Redesigning a minibinder against a Chloroflexota single-stranded DNA-binding protein

The target is a single-stranded DNA-binding protein from Chloroflexota, a member of a family that coats and protects exposed DNA strands. The binder is a 79-residue helical minibinder.

Target sequence: MSWNNDCRFIGNITHPPHFQRVGESRLPFLRLYLAVDDGREHTAYVRVVAYGDVALLTYPYLQAGSKIMVQARYRQRRRHDRNEKVHEFVADHIVFIDKIDWERGDAARARLQAAQEVSLAGGL
Starting binder sequence: DRFIRDFLEYLRFFLDNPEKIDRLEFLQAVMDFLQEFERRYGGEYSDYLERAFNFTPLAHPALNGDREQFDRIYRAYFQ

Predicted complex (target, then binder):
């Protein structure tokens, strides 16, 4: 389905990426905060989320400070408690711009896979 | 098949000739490829995303002019 809601950002991740599995399906979920230069000596901070394989495949290789390009769709949600609106971008694609620390990333990927296998075999 | 081959040749061309392509134009081309890959193969959702991710890491060494790392990653993903 083609939508007229297509954004691209280049920026640096400001906080350690957050990963978890959500819902009964245990869907991979990734949340990032991305600092984007707005071209006027100001920085915009955008909330980027990803689901499924986008989250699972990228999370092990992301760190605070990583420079990435994101293709995403904008969305606005209300929290259940109605305290505030959440403005976020749902990433469909992530491109790594900075040099990737493959040793660290491969190790993190292996730990994530091992944790999934323990959960499926009976949980912790 | 030819679509993916053309992209790999583009990655190698940029790696070999970084002065001939602007870096932002290269990044946009990589993103355009990923979106087009999704359009072509999106019916097998999880399968397409893993394959598209494999091309994203290959673009990184091309972006940074690291031929040895590019060849190493390429072999690791497509042996």
């Amino acid at each position: 389905m083609s939508w007229n809601n297509d954004c691209r950002f280049i920026g640096n991740i400001t906080h350690p990426p957050h990963f978890q599995r959500v819902g009964e399906s245990r869907l991979p979920f990734l949340r990032l905060y991305l600092a984007v230069d707005d071209g006027r000596e100001h920085t915009a901070y955008v909330r980027v989320v990803a689901y499924g394989d986008v989250a699972l495949l990228t999370y092990p290789y992301l760190q605070a400070g990583s420079k990435i390009m994101v293709q995403a769709r904008y969305r606005q949600r209300r929290r259940h408690d109605r305290n505030e609106k959440v403005h976020e971008f749902v990433a469909d694609h992530i491109v790594f711009i900075d040099k990737i620390d493959w040793e660290r990333g491969d190790a993190a990927r292996a730990r994530l896979q091992a944790a999934q296998e323990v959960s499926l075999a009976g949980g912790l | 098949d030819r679509f993916i081959r053309d992209f790999l040749e583009y990655l190698r061309f940029f790696l070999d000739n970084p002065e001939k392509i602007d870096r932002l134009e290269f990044l946009q081309a990589v993103m355009d490829f990923l979106q087009e890959f999704e359009r072509r193969y999106g019916g097998e959702y999880s399968d397409y995303l893993e394959r598209a991710f494999n091309f994203t890491p290959l673009a990184h060494p091309a972006l940074n002019g690291d031929r040895e790392q590019f060849d190493r990653i390429y072999r690791a993903y497509f042996q």

The starting binder lays its second helix across a strand surface of the target. There Met31 of the binder sits among the target's Arg8, Met69, Val70, Gln71, His93 and Val95, while binder residues Gln28, Asp32 and Gln35 engage Arg8 through polar contacts. The binder's third helix, carrying Thr56, His60 and Leu63, covers Val95 and the loop from Ile97 to Ile100, and Ile73 on the fourth helix reaches the target's Trp102. Every structure and every effect described here is computed, resting on a structure model's own estimate of the interface and not on any measurement. Each mutant is built on the current lead, which at the outset is the starting binder.

1. The first mutant is M31I, in the middle of the binder's second helix. Met31 touches six target residues: Arg8, Met69, Val70, Gln71, His93 and Val95. With M31I in place, the binder is predicted to fall far short of the current lead, which stays unchanged. Ile31 keeps Arg8, Met69, Gln71 and Val95 but loses Val70 and His93, and His60 of the binder loses Asp98. Isoleucine is just as greasy but shorter and branched, so it probably fills this broad patch less completely.

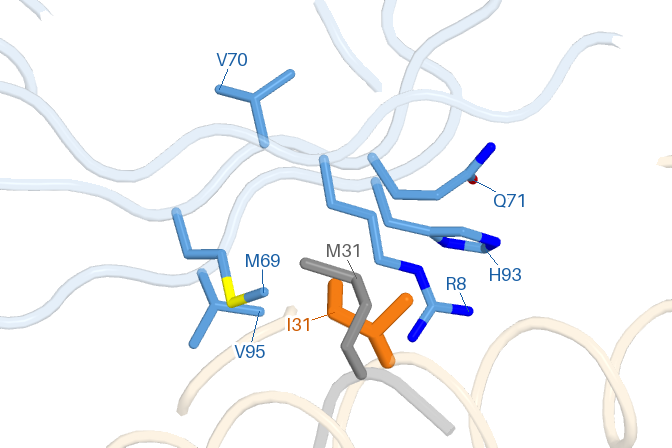
Close-up of M31I, with the old side chain in gray, the new one in orange and target residues Arg8, Met69, Val70, Gln71, His93 and Val95 in blue. Here and below, any dashes link polar atoms that lie close in one sampled model; the text follows the consensus of the predictions, so the two can differ.

2. The next mutant is V30A/E50S. Val30, on the second helix, rests against the target's Val95; Glu50, on the third, has no lasting contact with the target. With V30A/E50S, the binder may well bind the target far less avidly, by the model's estimate, and the lead is kept. Neither new side chain is placed reliably. Alanine offers less nonpolar surface to Val95, a plausible contributor, but the two replacements cannot be separated.

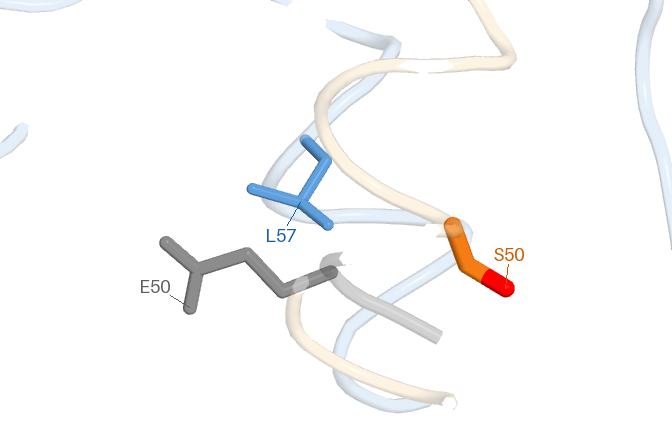
Close-up of E50S, the variant laid onto the earlier design's pose, with target residue Leu57 drawn.

3. This mutant is F53L, on the binder's third helix. In the current lead, Phe53 makes no lasting contact with the target. According to the prediction, the F53L variant binds the target worse than the current lead, so the replacement is dropped. Leu53 makes no lasting contact either, and the interface contacts therefore leave the loss unexplained.

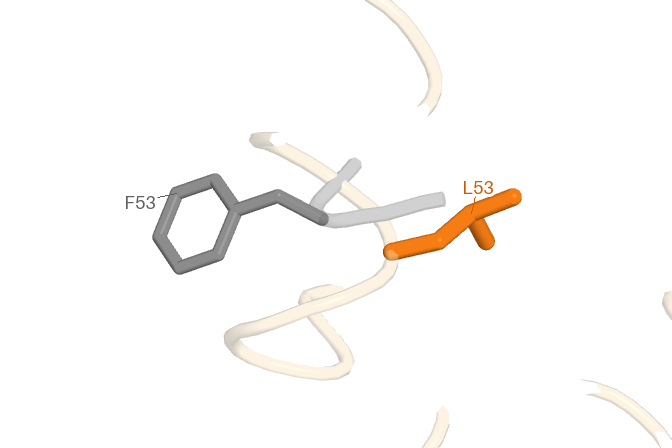
Close-up of F53L, the old binder laid onto the new pose, with no target residue close enough to be drawn.

4. Here the mutant is Q69E, at the fourth helix of the binder. Gln69 only grazes the target's Trp102. With Q69E in place, the binder is predicted to perform about as well as the current lead, and the lead keeps its glutamine. Glu69 grazes Trp102 in the same way. The two side chains are nearly equal in size, and the added negative charge appears to matter little here.

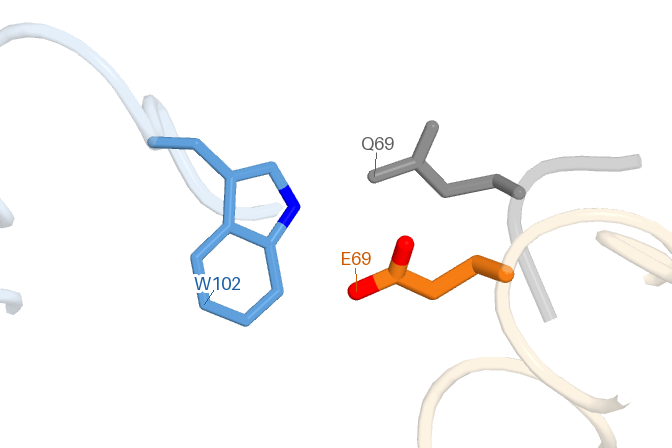
Close-up of Q69E beside target residue Trp102.

5. The mutant D32S/S46R changes the second helix and a loop. Asp32 forms a salt bridge with the target's Arg8, while Ser46 has no lasting contact with the target. With D32S/S46R, the binder may well bind the target much less avidly, the model suggests, and neither replacement is carried forward. The positions of Ser32 and Arg46 are both uncertain. Serine has no charge to set against Arg8, which probably hurts, though the share owed to S46R is unknown.

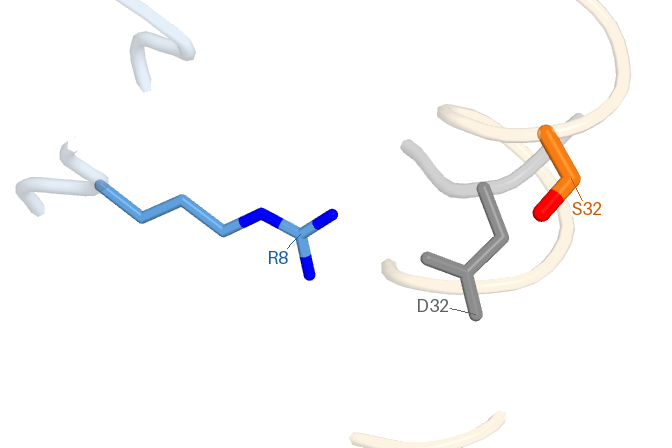
Close-up of D32S beside target residue Arg8.

6. The mutant L49F/H60S changes two positions on the third helix. Leu49 has no lasting contact with the target; His60 lies against Phe96, Ile97, Asp98, Lys99 and Ile100, and its side chain hydrogen-bonds to the backbone of Asp98. According to the prediction, the L49F/H60S variant binds the target better than the current lead, and it becomes the new lead with both replacements. Phe49 now reaches the target's Asp53 and Val54. Ser60 keeps the hydrogen bond and its contacts with Phe96 and Ile100, and Thr56 gains Phe96. The larger aromatic ring at 49 may account for some of the gain, but the pair was tried only together.

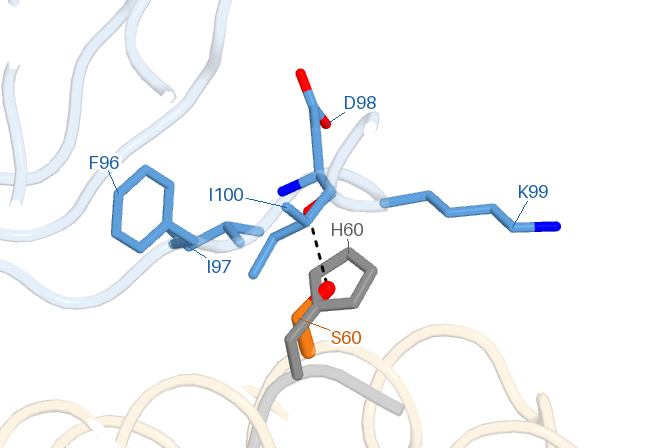
Close-up of H60S with target residues Phe96, Ile97, Asp98, Lys99 and Ile100.

7. The next mutant is Q35V, on the second helix. Gln35 hydrogen-bonds to the target's Asp6 and Arg8 and lies against Gln71. With Q35V in place, the binder is predicted to underperform the current lead, which keeps Gln35. Val35 still touches Gln71, but both hydrogen bonds are gone. A nonpolar side chain cannot replace them, the likely reason for the loss.

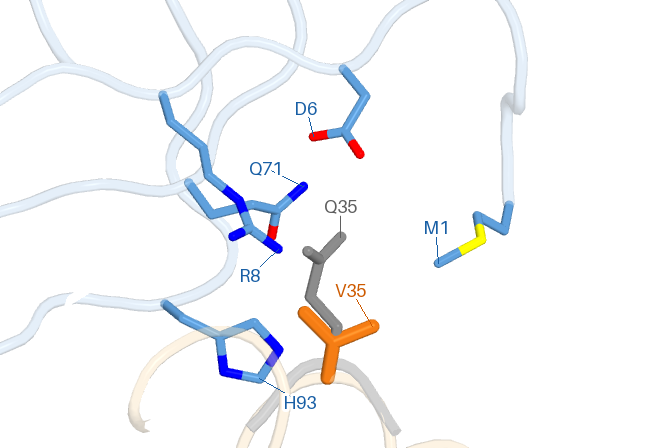
Close-up of Q35V with target residues Met1, Asp6, Arg8, Gln71 and His93.

8. The mutant T56L/Q69I spans the third and fourth helices. Thr56 rests on the target's Val95 and Phe96, and Gln69 now lies against Trp102. With T56L/Q69I, the binder may well bind the target far less avidly, according to the model, so the lead stands. Neither new side chain has a dependable position. Leucine is bulkier than threonine and may crowd a close-fitting spot, but the data do not say which replacement is responsible.

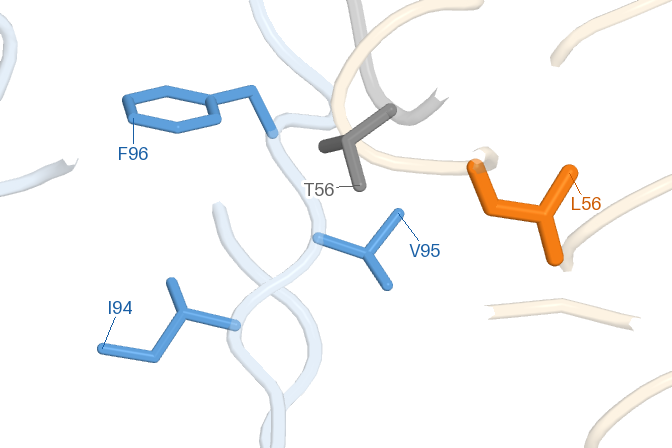
Close-up of T56L with target residues Ile94, Val95 and Phe96.

9. The mutant F53Y/L63V alters two third-helix positions. In the current lead, Phe53 contacts the target's Leu57, Thr58, Tyr61 and Phe96, and Leu63 lies against Ile97. According to the prediction, the F53Y/L63V variant binds the target far worse than the current lead, and both replacements are discarded. Tyr53 retains only Leu57, Val63 makes only marginal contact with Val95, Phe96 and Ile97, and Thr56 loses Phe96. Tyrosine's added hydroxyl may sit poorly in this mostly nonpolar pocket, although L63V could be equally to blame.

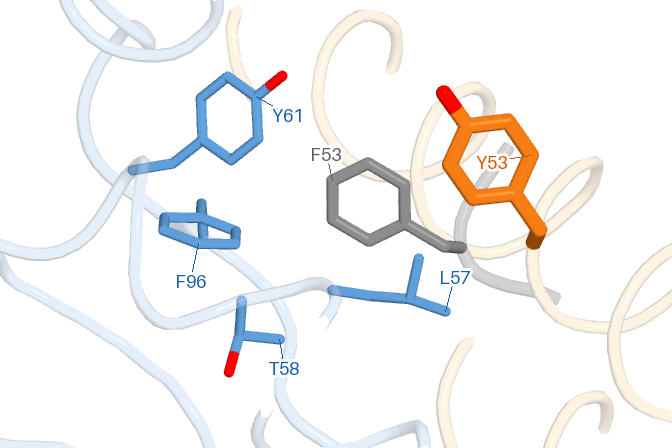
Close-up of F53Y with target residues Leu57, Thr58, Tyr61 and Phe96.

10. The single mutant Q69Y returns to the fourth helix, where Gln69 lies against the target's Trp102. With Q69Y in place, the binder is predicted to trail the current lead by a large margin, and Gln69 remains. The model gives no trustworthy position for Tyr69. Although an aromatic ring might seem a natural partner for Trp102, tyrosine is much larger than glutamine and perhaps does not fit.

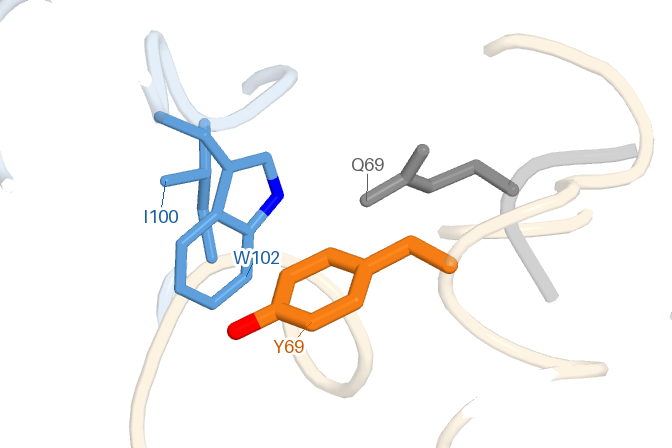
Close-up of Q69Y, the variant laid onto the earlier design's pose, with target residues Ile100 and Trp102.

11. The mutant E38R/L63P pairs the second helix with the third. Glu38 touches and hydrogen-bonds to the target's His93, and Leu63 covers Ile97. With E38R/L63P, the binder may well bind the target much less avidly, in the model's view, and the lead is unchanged. Both new residues are poorly placed. Reversing the charge beside His93 may contribute, but nothing here separates it from the proline replacement.

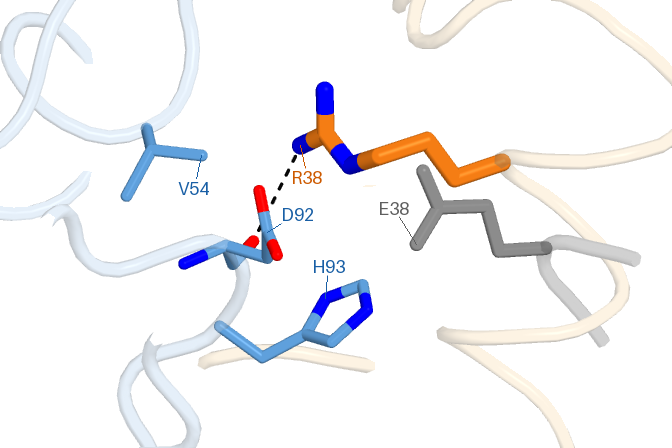
Close-up of E38R with target residues Val54, Asp92 and His93.

12. Here the mutant is N64D, near the end of the third helix. The side chain of Asn64 hydrogen-bonds to the backbone of the target's Ile97 and also rests on Lys99. According to the prediction, the N64D variant binds the target far worse than the current lead, which retains Asn64. Asp64 has no reliable position. It is almost the same size as asparagine but carries a negative charge in place of a neutral amide, which may upset the hydrogen bond; the nearby positive charge of Lys99 evidently does not make up for it in the model.

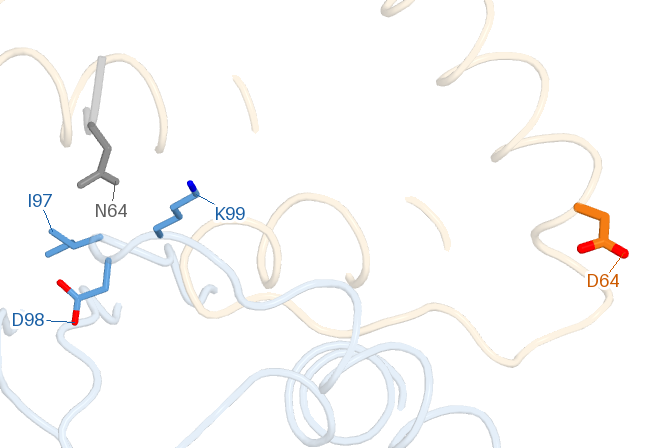
Close-up of N64D, the variant laid onto the earlier design's pose, with target residues Ile97, Asp98 and Lys99.

13. The mutant Q28F/L34V makes two changes on the second helix. Gln28 hydrogen-bonds to the target's Arg8 through both its side chain and its backbone, and Leu34 lies against His93. With Q28F/L34V in place, the binder is predicted to do worse than the current lead, so neither change is kept. Phe28 rests on Arg8 and Met69 without those hydrogen bonds, and Val34 still meets His93. Farther off, Phe49 loses Val54, while Phe53 and Thr56 both lose Phe96. Trading polar for nonpolar beside Arg8 is a likely cost, with L34V as a possible second one.

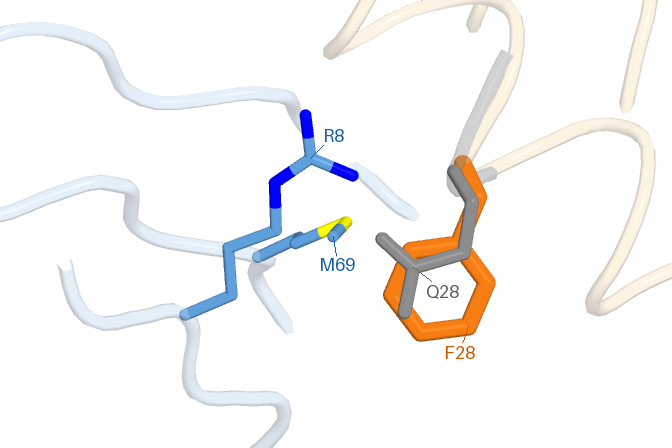
Close-up of Q28F with target residues Arg8 and Met69.

14. The mutant Y48T sits at the start of the third helix, where Tyr48 makes only slight contact with the target's His93. With Y48T, the binder may well bind the target about as before, by prediction, and the lead keeps Tyr48. Thr48 does not reach the target, and Phe53 loses Phe96. The tyrosine had little contact to give up, which probably explains the small effect.

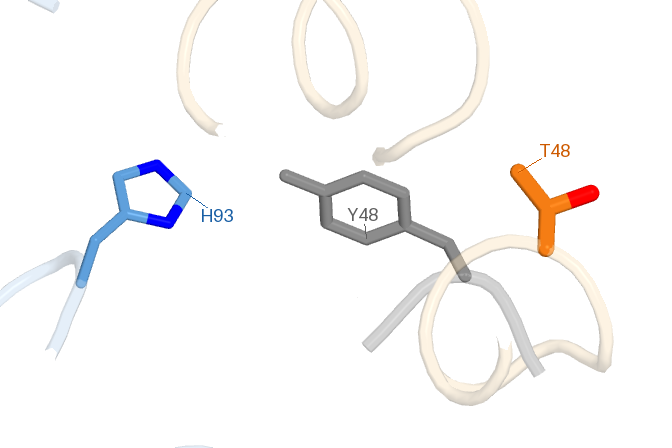
Close-up of Y48T beside target residue His93.

15. The mutant F49L/D66E involves the third helix and the loop after it. Phe49 lies against the target's Asp53 and Val54, and Asp66 lightly touches Lys99. According to the prediction, the F49L/D66E variant binds the target far worse than the current lead, and both original residues stay. Neither Leu49 nor Glu66 is placed with confidence. D66E preserves the negative charge, so losing the aromatic ring at 49 is the more obvious suspect, but it is not isolated.

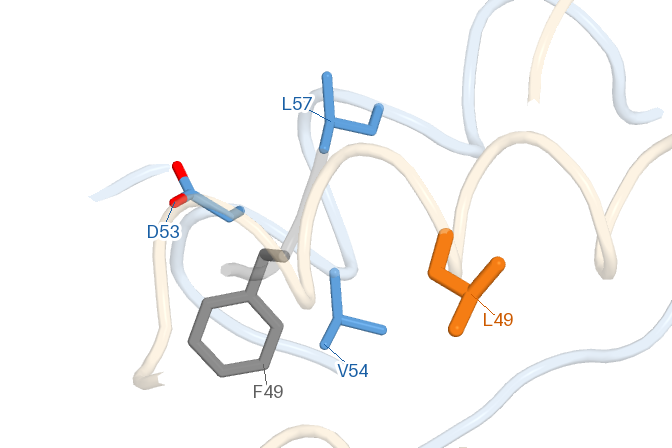
Close-up of F49L, the variant laid onto the earlier design's pose, with target residues Asp53, Val54 and Leu57.

16. The mutant F49L/L63V combines two third-helix changes. Phe49 contacts the target's Asp53 and Val54; Leu63 contacts Ile97. With F49L/L63V in place, the binder is predicted to fall well below the current lead, which is retained. Leu49 no longer reaches the target, whereas Val63 keeps Ile97. Ser60 and Asn64 gain hydrogen bonds to the backbones of Phe96 and Asp98, but Val30 loses Val95, and Phe53 loses Thr58 and Phe96. The smaller, non-aromatic side chain at 49 plausibly contributes to the loss.

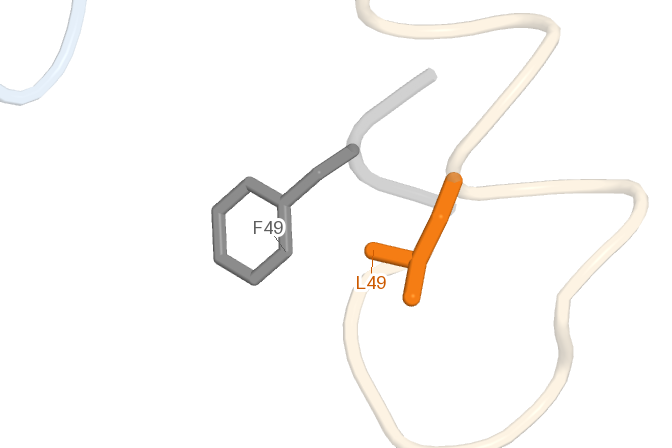
Close-up of F49L, the old binder laid onto the new pose, with no target residue close enough to be drawn.

17. Here the mutant is P57R, on the third helix, where Pro57 lies against the target's Trp102. With P57R, the binder may well bind the target more avidly, the model indicates, and it becomes the new lead, adding Arg57 to Phe49 and Ser60. Arg57 keeps the contact with Trp102 but brings its positive charge close to that of Arg109. Thr56 loses Val95, and Ser60 loses both Phe96 and its hydrogen bond to Asp98. These contacts do not clearly explain the gain; arginine's longer side chain may simply cover Trp102 better.

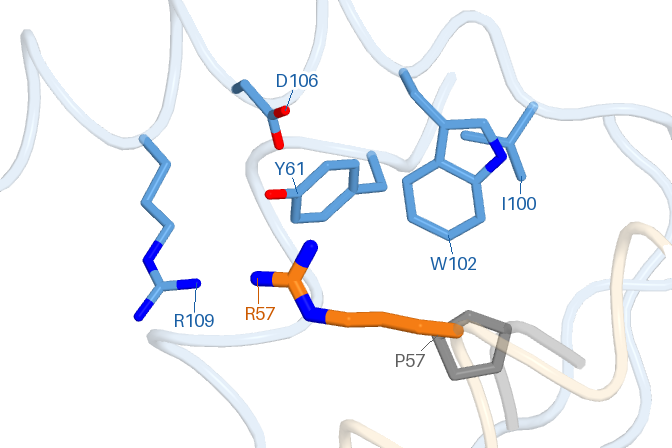
Close-up of P57R with target residues Tyr61, Ile100, Trp102, Asp106 and Arg109.

18. The last mutant is F49H, where Phe49 touches the target's Asp53 and Val54. According to the prediction, the F49H variant binds the target about as well as the current lead, and Phe49 is kept. His49 holds on to Asp53 but gives up Val54. Histidine is smaller and more polar yet still aromatic, which may be enough at this position.

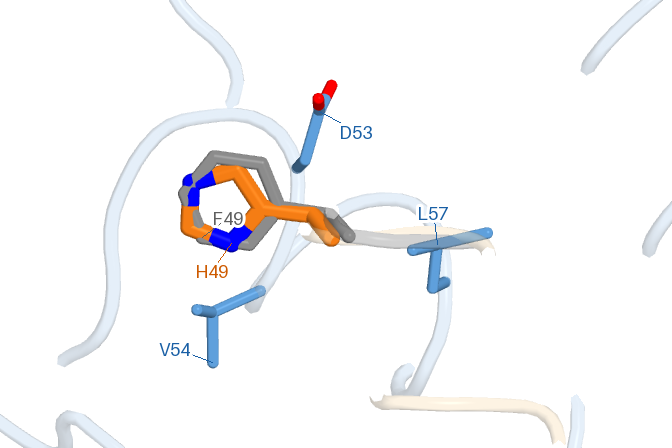
Close-up of F49H with target residues Asp53, Val54 and Leu57.

The overall best is therefore the starting binder with L49F/P57R/H60S, predicted to bind far better than the original.

Final binder sequence: DRFIRDFLEYLRFFLDNPEKIDRLEFLQAVMDFLQEFERRYGGEYSDYFERAFNFTRLASPALNGDREQFDRIYRAYFQ

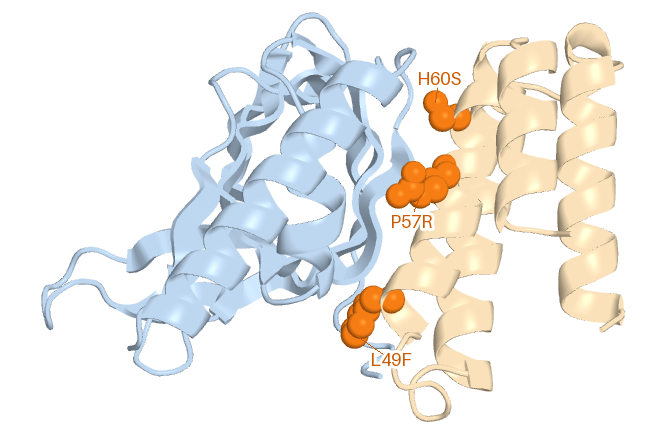
The whole final complex, with the target in pale blue, the binder in pale orange and the side chains that differ from the start as orange spheres.

What does this target want from a binder? On the strand surface, the predictions favor a long, flexible, nonpolar side chain at binder position 31, where methionine outdoes isoleucine. Around it, the target's Arg8 calls for polar company: glutamine at 35 is supported by a single replacement, while aspartate at 32 and glutamine at 28 are supported only by mutants that changed a second residue too.

On the third helix, position 49 appears to want an aromatic ring facing Asp53 and Val54. Phenylalanine and histidine score alike there, and leucine fares badly, though always alongside another change. Phenylalanine at 53 is favored over leucine, and probably over tyrosine, among Leu57, Thr58, Tyr61 and Phe96. Asparagine at 64 should stay neutral, since aspartate is strongly disfavored beside Ile97 and Lys99. Leucine at 63 and threonine at 56 look worth keeping, but their replacements were never tested alone.

Near Trp102, arginine at 57 is preferred to proline despite the neighboring Arg109, and position 69 accepts glutamine or glutamate but not tyrosine. Serine at 60 belongs to a favorable pair, and its own share is unknown. The predictions thus advise against stripping polar groups from around Arg8, trimming the aromatic residues of the third helix, or forcing a bulky ring in at 69.